The target is a protein containing a ribosomal protein eL8/eL30/eS12/Gadd45 domain, and the binder is a 125-residue nanobody.

Target sequence: MSDLNKLIKAKVKEGKVIMGYGEVLKLLKTQKLKKVVYANNLPADKIKMIEHNSKISKTDIEEYQGNGMDLGLVCGKPFSVGVIAIKGSEK

Starting nanobody: QVQLQESGGGLVQAGGSLRLSCAASGRTFSITIMGWFRKAPGKEREFVAAINLRDGRTYYADSVKGRFAFSRDNAKNTVYLQMNSLKPEDTAVYYCVAVRKLSDDDDDYDIEVYWGQGTQVTVSS

A model of the two together, with the target as the first chain:
Amino acid sequence: MSDLNKLIKAKVKEGKVIMGYGEVLKLLKTQKLKKVVYANNLPADKIKMIEHNSKISKTDIEEYQGNGMDLGLVCGKPFSVGVIAIKGSEK
Amino acid sequence: QVQLQESGGGLVQAGGSLRLSCAASGRTFSITIMGWFRKAPGKEREFVAAINLRDGRTYYADSVKGRFAFSRDNAKNTVYLQMNSLKPEDTAVYYCVAVRKLSDDDDDYDIEVYWGQGTQVTVSS
């Protein structure tokens, strides 16, 4: 189990993971987040938008080594998730 | 709505095999994912196996890779989980899950998740 997977699973249990491109993008425009993670099959235009807003908010961003289904499953969801945000940058 | 009917659970000795079945009925058009989660006493529900019905790609939890095998009957909206080399640690209630997605967009919207009632799998040593 990778270090990123361990982090995601822990933060899901803490209720600190927000799922979905639209919701993550909305949050990035108003605050700094601990980390944004996106699936390796996220369309390029969405990656550019998330990267841009992450740079502005000084949020760490990382490509997940898996597709949307892999990312959803690590989050405990039986469906594809293209982007997640982990809250609580101070903690 | 979608109804899921599970079968194939039971008691088996360690090293043995079971085959779980899950048949979806009702409003089954646009089911895009079917799969299995399990819940053991004192543990959180965990992912076991799933198939993306649109591309046929299968997914397995690390703890079951090489021992469990997913298959499907395309004509019947039915999936099977062949469970080989069973261990006492596999003891759990196994829940079938089906996901209906009404749009091709991967963003979170218009997703319906349906769960079966569960079937008990008990692996004795």
């Amino acid at each position: 189990m990778s270090d990123l997977n361990k982090l995601i699973k822990a933060k899901v249990k803490e209720g600190k993971v927000i799922m979905g491109y639209g919701e993550v993008l909305k949050l990035l425009k108003t605050q700094k987040l601990k980390k944004v993670v996106y699936a390796n099959n996220l369309p390029a235009d969405k990656i550019k938008m998330i990267e841009h807003n992450s740079k502005i908010s000084k949020t760490d961003i990382e490509e997940y080594q898996g597709n949307g289904m892999d990312l959803g499953l690590v989050c405990g969801k039986p469906f594809s998730v293209g982007v997640i945000a982990i809250k609580g940058s101070e903690k | 709505q979608v109804q899921l009917q599970e079968s194939g659970g039971g008691l088996v000795q360690a090293g043995g095999s079971l085959r779980l079945s899950c048949a979806a009925s009702g409003r089954t058009f646009s089911i895009t994912i079917m799969g299995w989660f399990r819940k053991a006493p004192g543990k959180e529900r965990e992912f076991v196996a799933a198939i993306n019905l649109r591309d046929g790609r299968t997914y397995y939890a690390d703890s079951v890779k090489g021992r469990f095998a997913f298959s499907r009957d395309n004509a019947k909206n039915t999936v099977y989980l062949q469970m080989n080399s069973l261990k006492p640690e596999d003891t759990a209630v196994y829940y079938c899950v089906a996901v209906r997605k009404l749009s091709d967009d991967d963003d979170d919207y218009d997703i319906e998740v349906y769960w079966g009632q569960g079937t008990q799998v008990t692996v004795s040593s």

The target's site includes a loop bearing Pro78 and Phe79, a helix bearing Met69 and Leu73, and the positively charged Lys46. Numbering runs sequentially along each chain, not by an antibody scheme. All structures and binding effects here are computed, not measured.

## Mutant 1

Problem: How would Arg57→Gln + Val99→Ile change the nanobody's interaction with the target?

Solution: It is predicted to weaken it greatly. In the parent, our best design so far, Arg57 only grazes target Asn67, while Val99 in CDR3 rests against target Pro78. The larger isoleucine may not fit there, but the mutant has no reliable pose to confirm this.

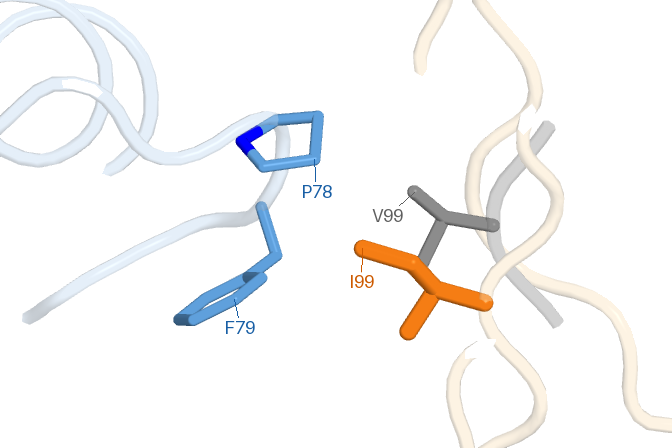
Val99→Ile beside target Pro78 and Phe79, with the old side chain gray, the new one orange and target residues blue. Each close-up shows one of several predicted models, with close polar atoms joined by dashes; only those that persist from model to model count as bonds in the text.

## Mutant 2

Problem: What is the expected effect of Ala50→Gly + Asp107→Asn?

Solution: Binding is expected to diminish. Ala50 in CDR2 scarcely reaches target Met69, whereas Asp107 in CDR3 lies against target Tyr21 and forms a salt bridge with Lys46. Asparagine lacks the charge and glycine may loosen the backbone, but with the new pose uncertain, neither can be singled out.

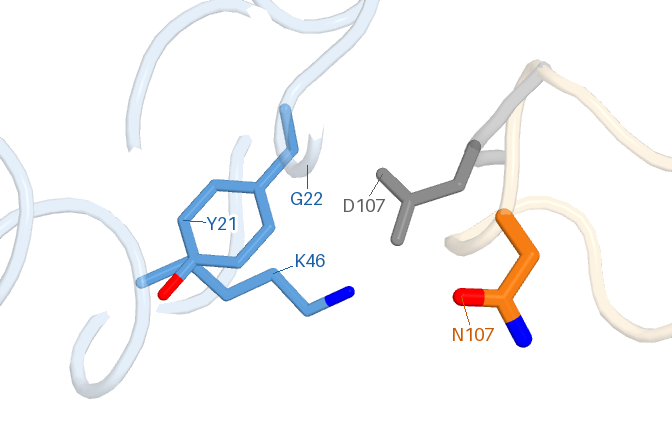
Asp107→Asn with target Tyr21, Gly22 and Lys46.

## Mutant 3

Problem: Does Ile33→Val + Ile111→Tyr retain, exceed or fall short of the parent's binding?

Solution: It exceeds it in the prediction and becomes the parent. In CDR1, the shorter Val33 keeps target Met69 but lets go of Phe79. In CDR3, Tyr111 meets target Phe79 as isoleucine did, and binder Tyr109 gains contact with target Val81. The hydrophobic packing may simply settle better.

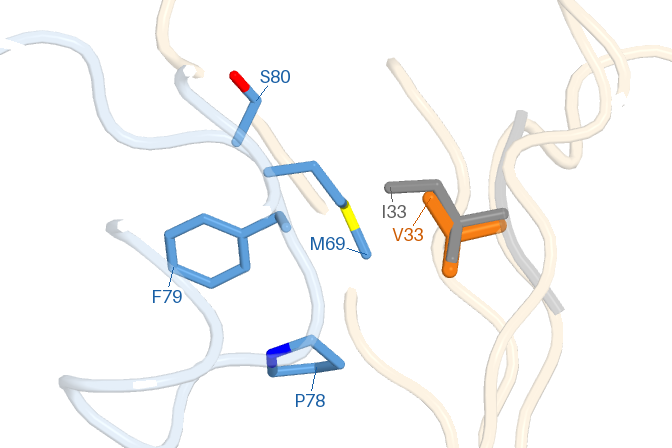
Ile33→Val near target Met69 and Phe79.

## Mutant 4

Problem: How would Tyr59→Leu + Tyr111→Met change the interaction?

Solution: It would sharply weaken predicted binding. The parent's Tyr59, in CDR2, hydrogen-bonds to target Asn67 and covers Met69, Asp70 and Leu73. Leucine has neither the hydroxyl nor the broad ring, and Met111 removes another ring from beside target Phe79. Either loss could matter, and no dependable pose emerges.

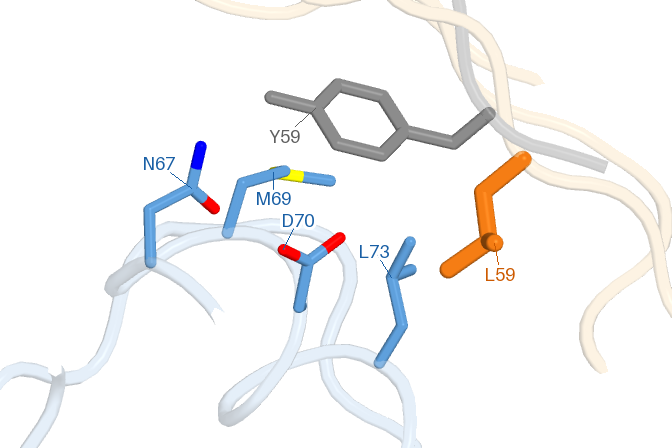
Tyr59→Leu with target Asn67, Met69, Asp70 and Leu73.

## Mutant 5

Problem: What should we expect from Tyr59→Leu + Tyr109→Met?

Solution: Expect greatly diminished binding. Tyr109 in CDR3 touches target Gly20 and Val81 and hydrogen-bonds to the Gly82 backbone, a bond methionine is unlikely to replace. This mutant cannot be placed reliably either. Both large setbacks involving Tyr59→Leu cast suspicion on that edit without isolating it.

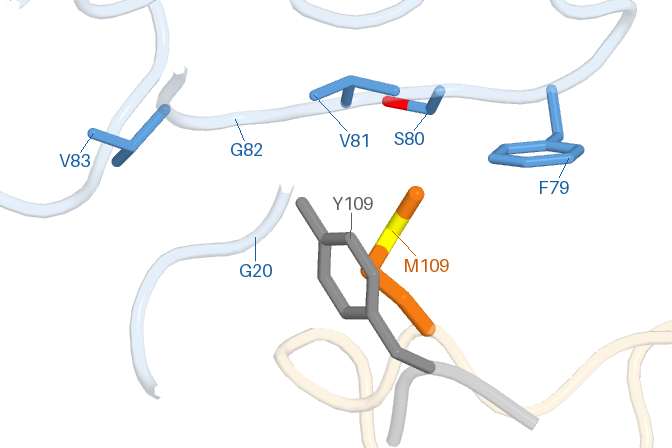
Tyr109→Met laid onto the parent's pose, near target Gly20, Val81 and Gly82.

## Mutant 6

Problem: Does Asn52→Asp + Tyr109→Ile + Tyr111→Val match, exceed or trail the parent?

Solution: Its computed binding exceeds the parent's, and all three edits carry forward. Ile109 gives up tyrosine's hydrogen bond and nestles against target Met19, Gly20 and Phe79, a surface suited to a nonpolar side chain. Val111 still meets target Phe79, and position 52 in CDR2 makes no lasting contact either way.

Binder Asp107 gains a backbone hydrogen bond with target Tyr21 and contact with Leu42, while binder Asp108 bonds to the backbone of target Gly22. Binder Tyr59 loses target Asp70. The smaller side chains may let CDR3 seat more closely.

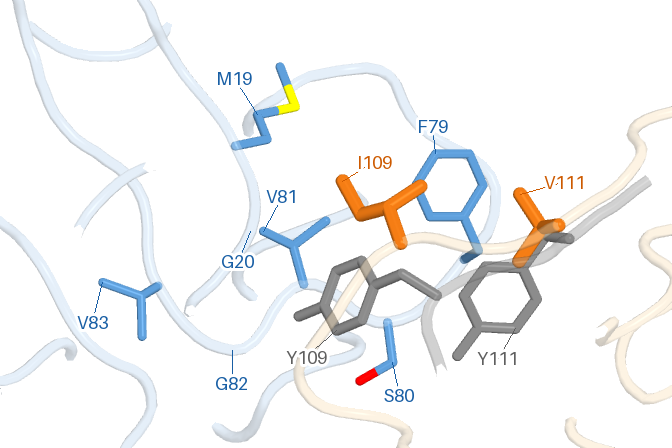
Tyr109→Ile + Tyr111→Val with target Met19, Gly20, Phe79 and Val81.

## Mutant 7

Problem: How would Val97→Ile + Val99→Phe alter the interaction?

Solution: It is predicted to weaken it severely. Both CDR3 valines sit against target Pro78, and Val99 also reaches target Phe79. Enlarging them probably crowds this loop, though the mutant's placement is unresolved.

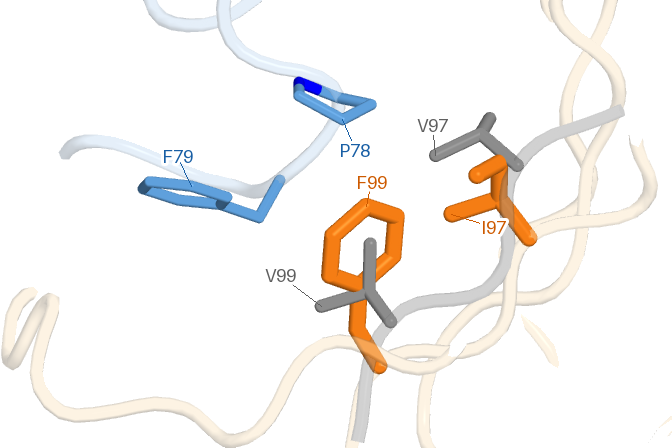
Val97→Ile + Val99→Phe beside target Pro78 and Phe79.

## Mutant 8

Problem: What is the expected effect of Asp105→Ser + Asp107→Gly?

Solution: Essentially none is expected, and the parent stays. Both CDR3 salt bridges to target Lys46 disappear, but Gly107 keeps the backbone bond to target Tyr21. Binder Asp106 picks up target Pro43 and Lys46, and framework Phe37 meets target Gly76, which may compensate.

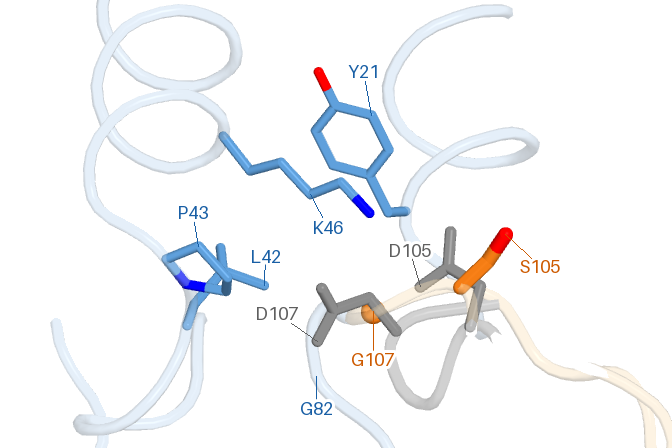
Asp105→Ser + Asp107→Gly with target Tyr21, Pro43 and Lys46.

## Mutant 9

Problem: Does Asp104→Pro + Ile109→Gly + Val111→Pro retain, exceed or fall short of the parent's binding?

Solution: It roughly retains it in the prediction, so the parent stays. Gly109 abandons isoleucine's packing, Pro111 still meets target Phe79, and position 104 remains out of steady contact. CDR3 loses its bonds to the backbone of target Tyr21 and Gly22. A new hydrogen bond from binder Asp106 to target Ser80 may help offset this.

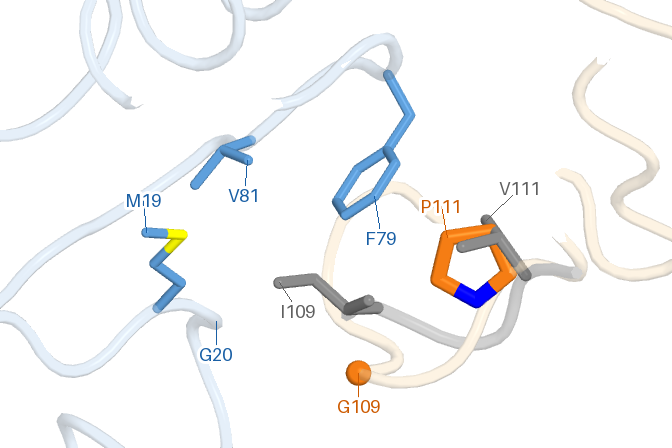
Ile109→Gly + Val111→Pro with target Met19, Gly20 and Phe79.

## Mutant 10

Problem: How would Val97→Leu + Val99→Met change the interaction?

Solution: The modelled interaction would be far weaker. Leu97 still touches target Pro78, but Met99 keeps only target Phe79, and CDR3's bonds to the target backbone at Tyr21 and Gly22 vanish. Both edits are hydrophobic, so size or shape is the likely difficulty.

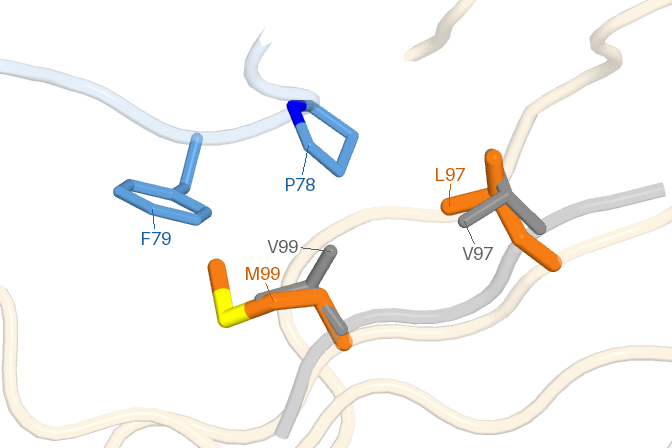
Val97→Leu + Val99→Met beside target Pro78 and Phe79.

## Mutant 11

Problem: What should we expect from Val97→Leu + Asp105→Trp + Val113→Phe?

Solution: Binding is expected to diminish. Trp105 trades a salt bridge for broad contact around target Leu42, Pro43 and Lys46, while Leu97 and Phe113 keep the valines' partners. However, the pose shifts: framework Glu44 loses its salt bridge to target Lys13, and binder Asp107 approaches the like-charged target Glu23. These costs may outweigh the added packing.

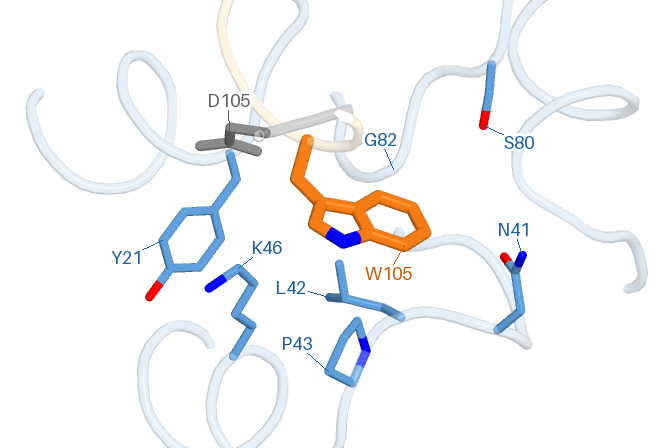
Asp105→Trp near target Leu42, Pro43 and Lys46, with the parent laid onto the new pose.

## Mutant 12

Problem: Does Val97→Glu + Val113→Asn match, exceed or trail the parent?

Solution: Its predicted binding trails far behind. Val113 in CDR3 covers target Pro78 and Phe79, whereas Asn113 merely brushes the latter. Glu97 stays against target Pro78, probably an unfavorable place for a charge. Elsewhere, binder Glu44, Tyr59 and Val99 lose their links to target Lys13, Asn67 and Pro78, respectively.

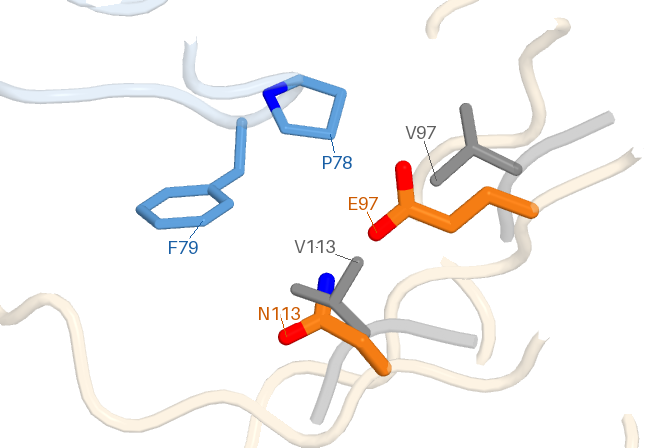
Val97→Glu + Val113→Asn beside target Pro78 and Phe79.

## Mutant 13

Problem: How would Val33→Thr + Ile109→Gly change the interaction?

Solution: It is predicted to weaken it. The more polar Thr33 only skims target Met69, and Gly109 loses target Met19, Gly20 and Phe79. Since Gly109 is tolerated in mutant 9, the cost may come from threonine or from the lack of compensating contacts.

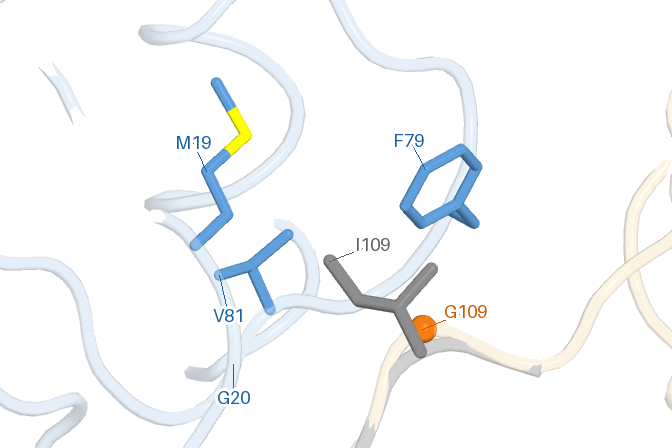
Ile109→Gly with target Met19, Gly20, Phe79 and Val81.

## Mutant 14

Problem: What is the expected effect of Thr58→Ile + Asp104→Pro?

Solution: It is expected to enhance binding, and this mutant becomes the parent. Neither position 58 in CDR2 nor 104 in CDR3 touches the target steadily, before or after, and the bonds to the target backbone at Tyr21 and Gly22 are lost. The contacts do not explain the gain.

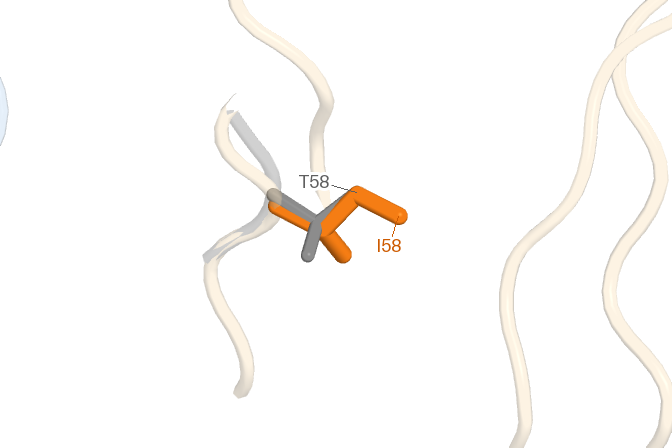
Thr58→Ile, with no target residue near enough to draw.

## Mutant 15

Problem: Does Tyr59→Arg + Val97→Ile + Asp107→Pro retain, exceed or fall short of the parent's binding?

Solution: It falls far short in the prediction. Arg59 keeps tyrosine's contacts and adds a salt bridge to target Asp70, and Ile97 stays on target Pro78. But Pro107 loses target Leu42 and Lys46, and binder Asp105 loses its salt bridge too. As mutant 8 tolerates losing those bridges, a proline-distorted loop or either accompanying edit may be responsible.

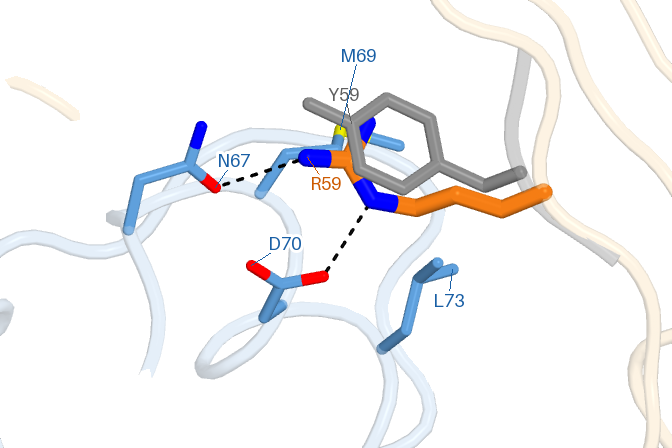
Tyr59→Arg with target Asn67, Met69, Asp70 and Leu73.

## Mutant 16

Problem: How would Val99→Leu + Val113→Arg change the interaction?

Solution: It would greatly weaken computed binding. Both valines lie against target Pro78 and Phe79, where extra bulk and a charge probably fit poorly. There is no trustworthy new pose to examine.

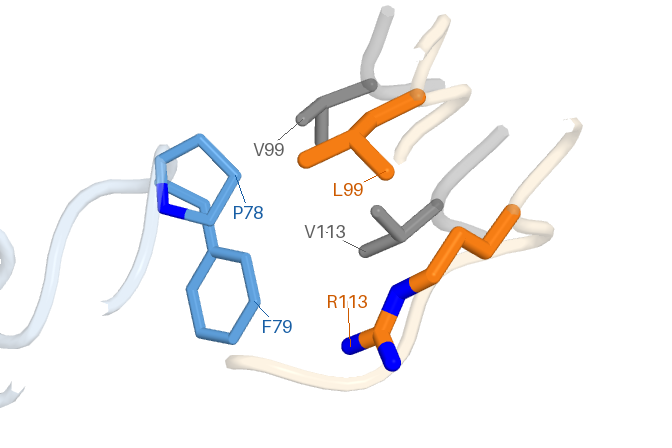
Val99→Leu + Val113→Arg beside target Pro78 and Phe79.

## What the target wants

The best design is mutant 14, predicted to bind far better than the start. It carries Ile33→Val + Asn52→Asp + Thr58→Ile + Asp104→Pro + Tyr109→Ile + Ile111→Val.

Final nanobody: QVQLQESGGGLVQAGGSLRLSCAASGRTFSITVMGWFRKAPGKEREFVAAIDLRDGRIYYADSVKGRFAFSRDNAKNTVYLQMNSLKPEDTAVYYCVAVRKLSPDDDDIDVEVYWGQGTQVTVSS

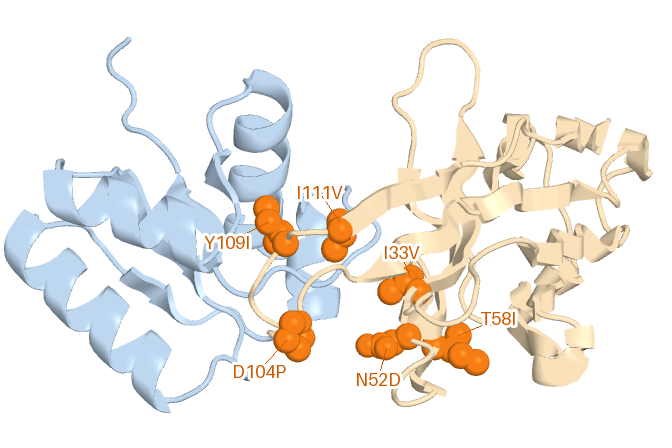
The final complex, with the target pale blue, the binder pale orange and side chains that differ from the start as orange spheres.

The predictions favor compact hydrophobic side chains around target Pro78 and Phe79, especially valines at binder positions 97, 99 and 113. On the helix bearing target Met69 and Leu73, they favor binder Tyr59, which also hydrogen-bonds to target Asn67, supported by binder Val33 and Phe47.

Binder Ile109 and Val111 extend the nonpolar contact, though both can be replaced in some combinations. Acidic binder residues at 44, 105 and 107 complement the target's lysines, but the bridges to Lys46 appear dispensable when other contacts form.

Above all, the predictions argue against adding bulk, polarity or charge at binder positions 97, 99 and 113. Every mutant that alters one of these valines fares worse, although none tests such an edit alone.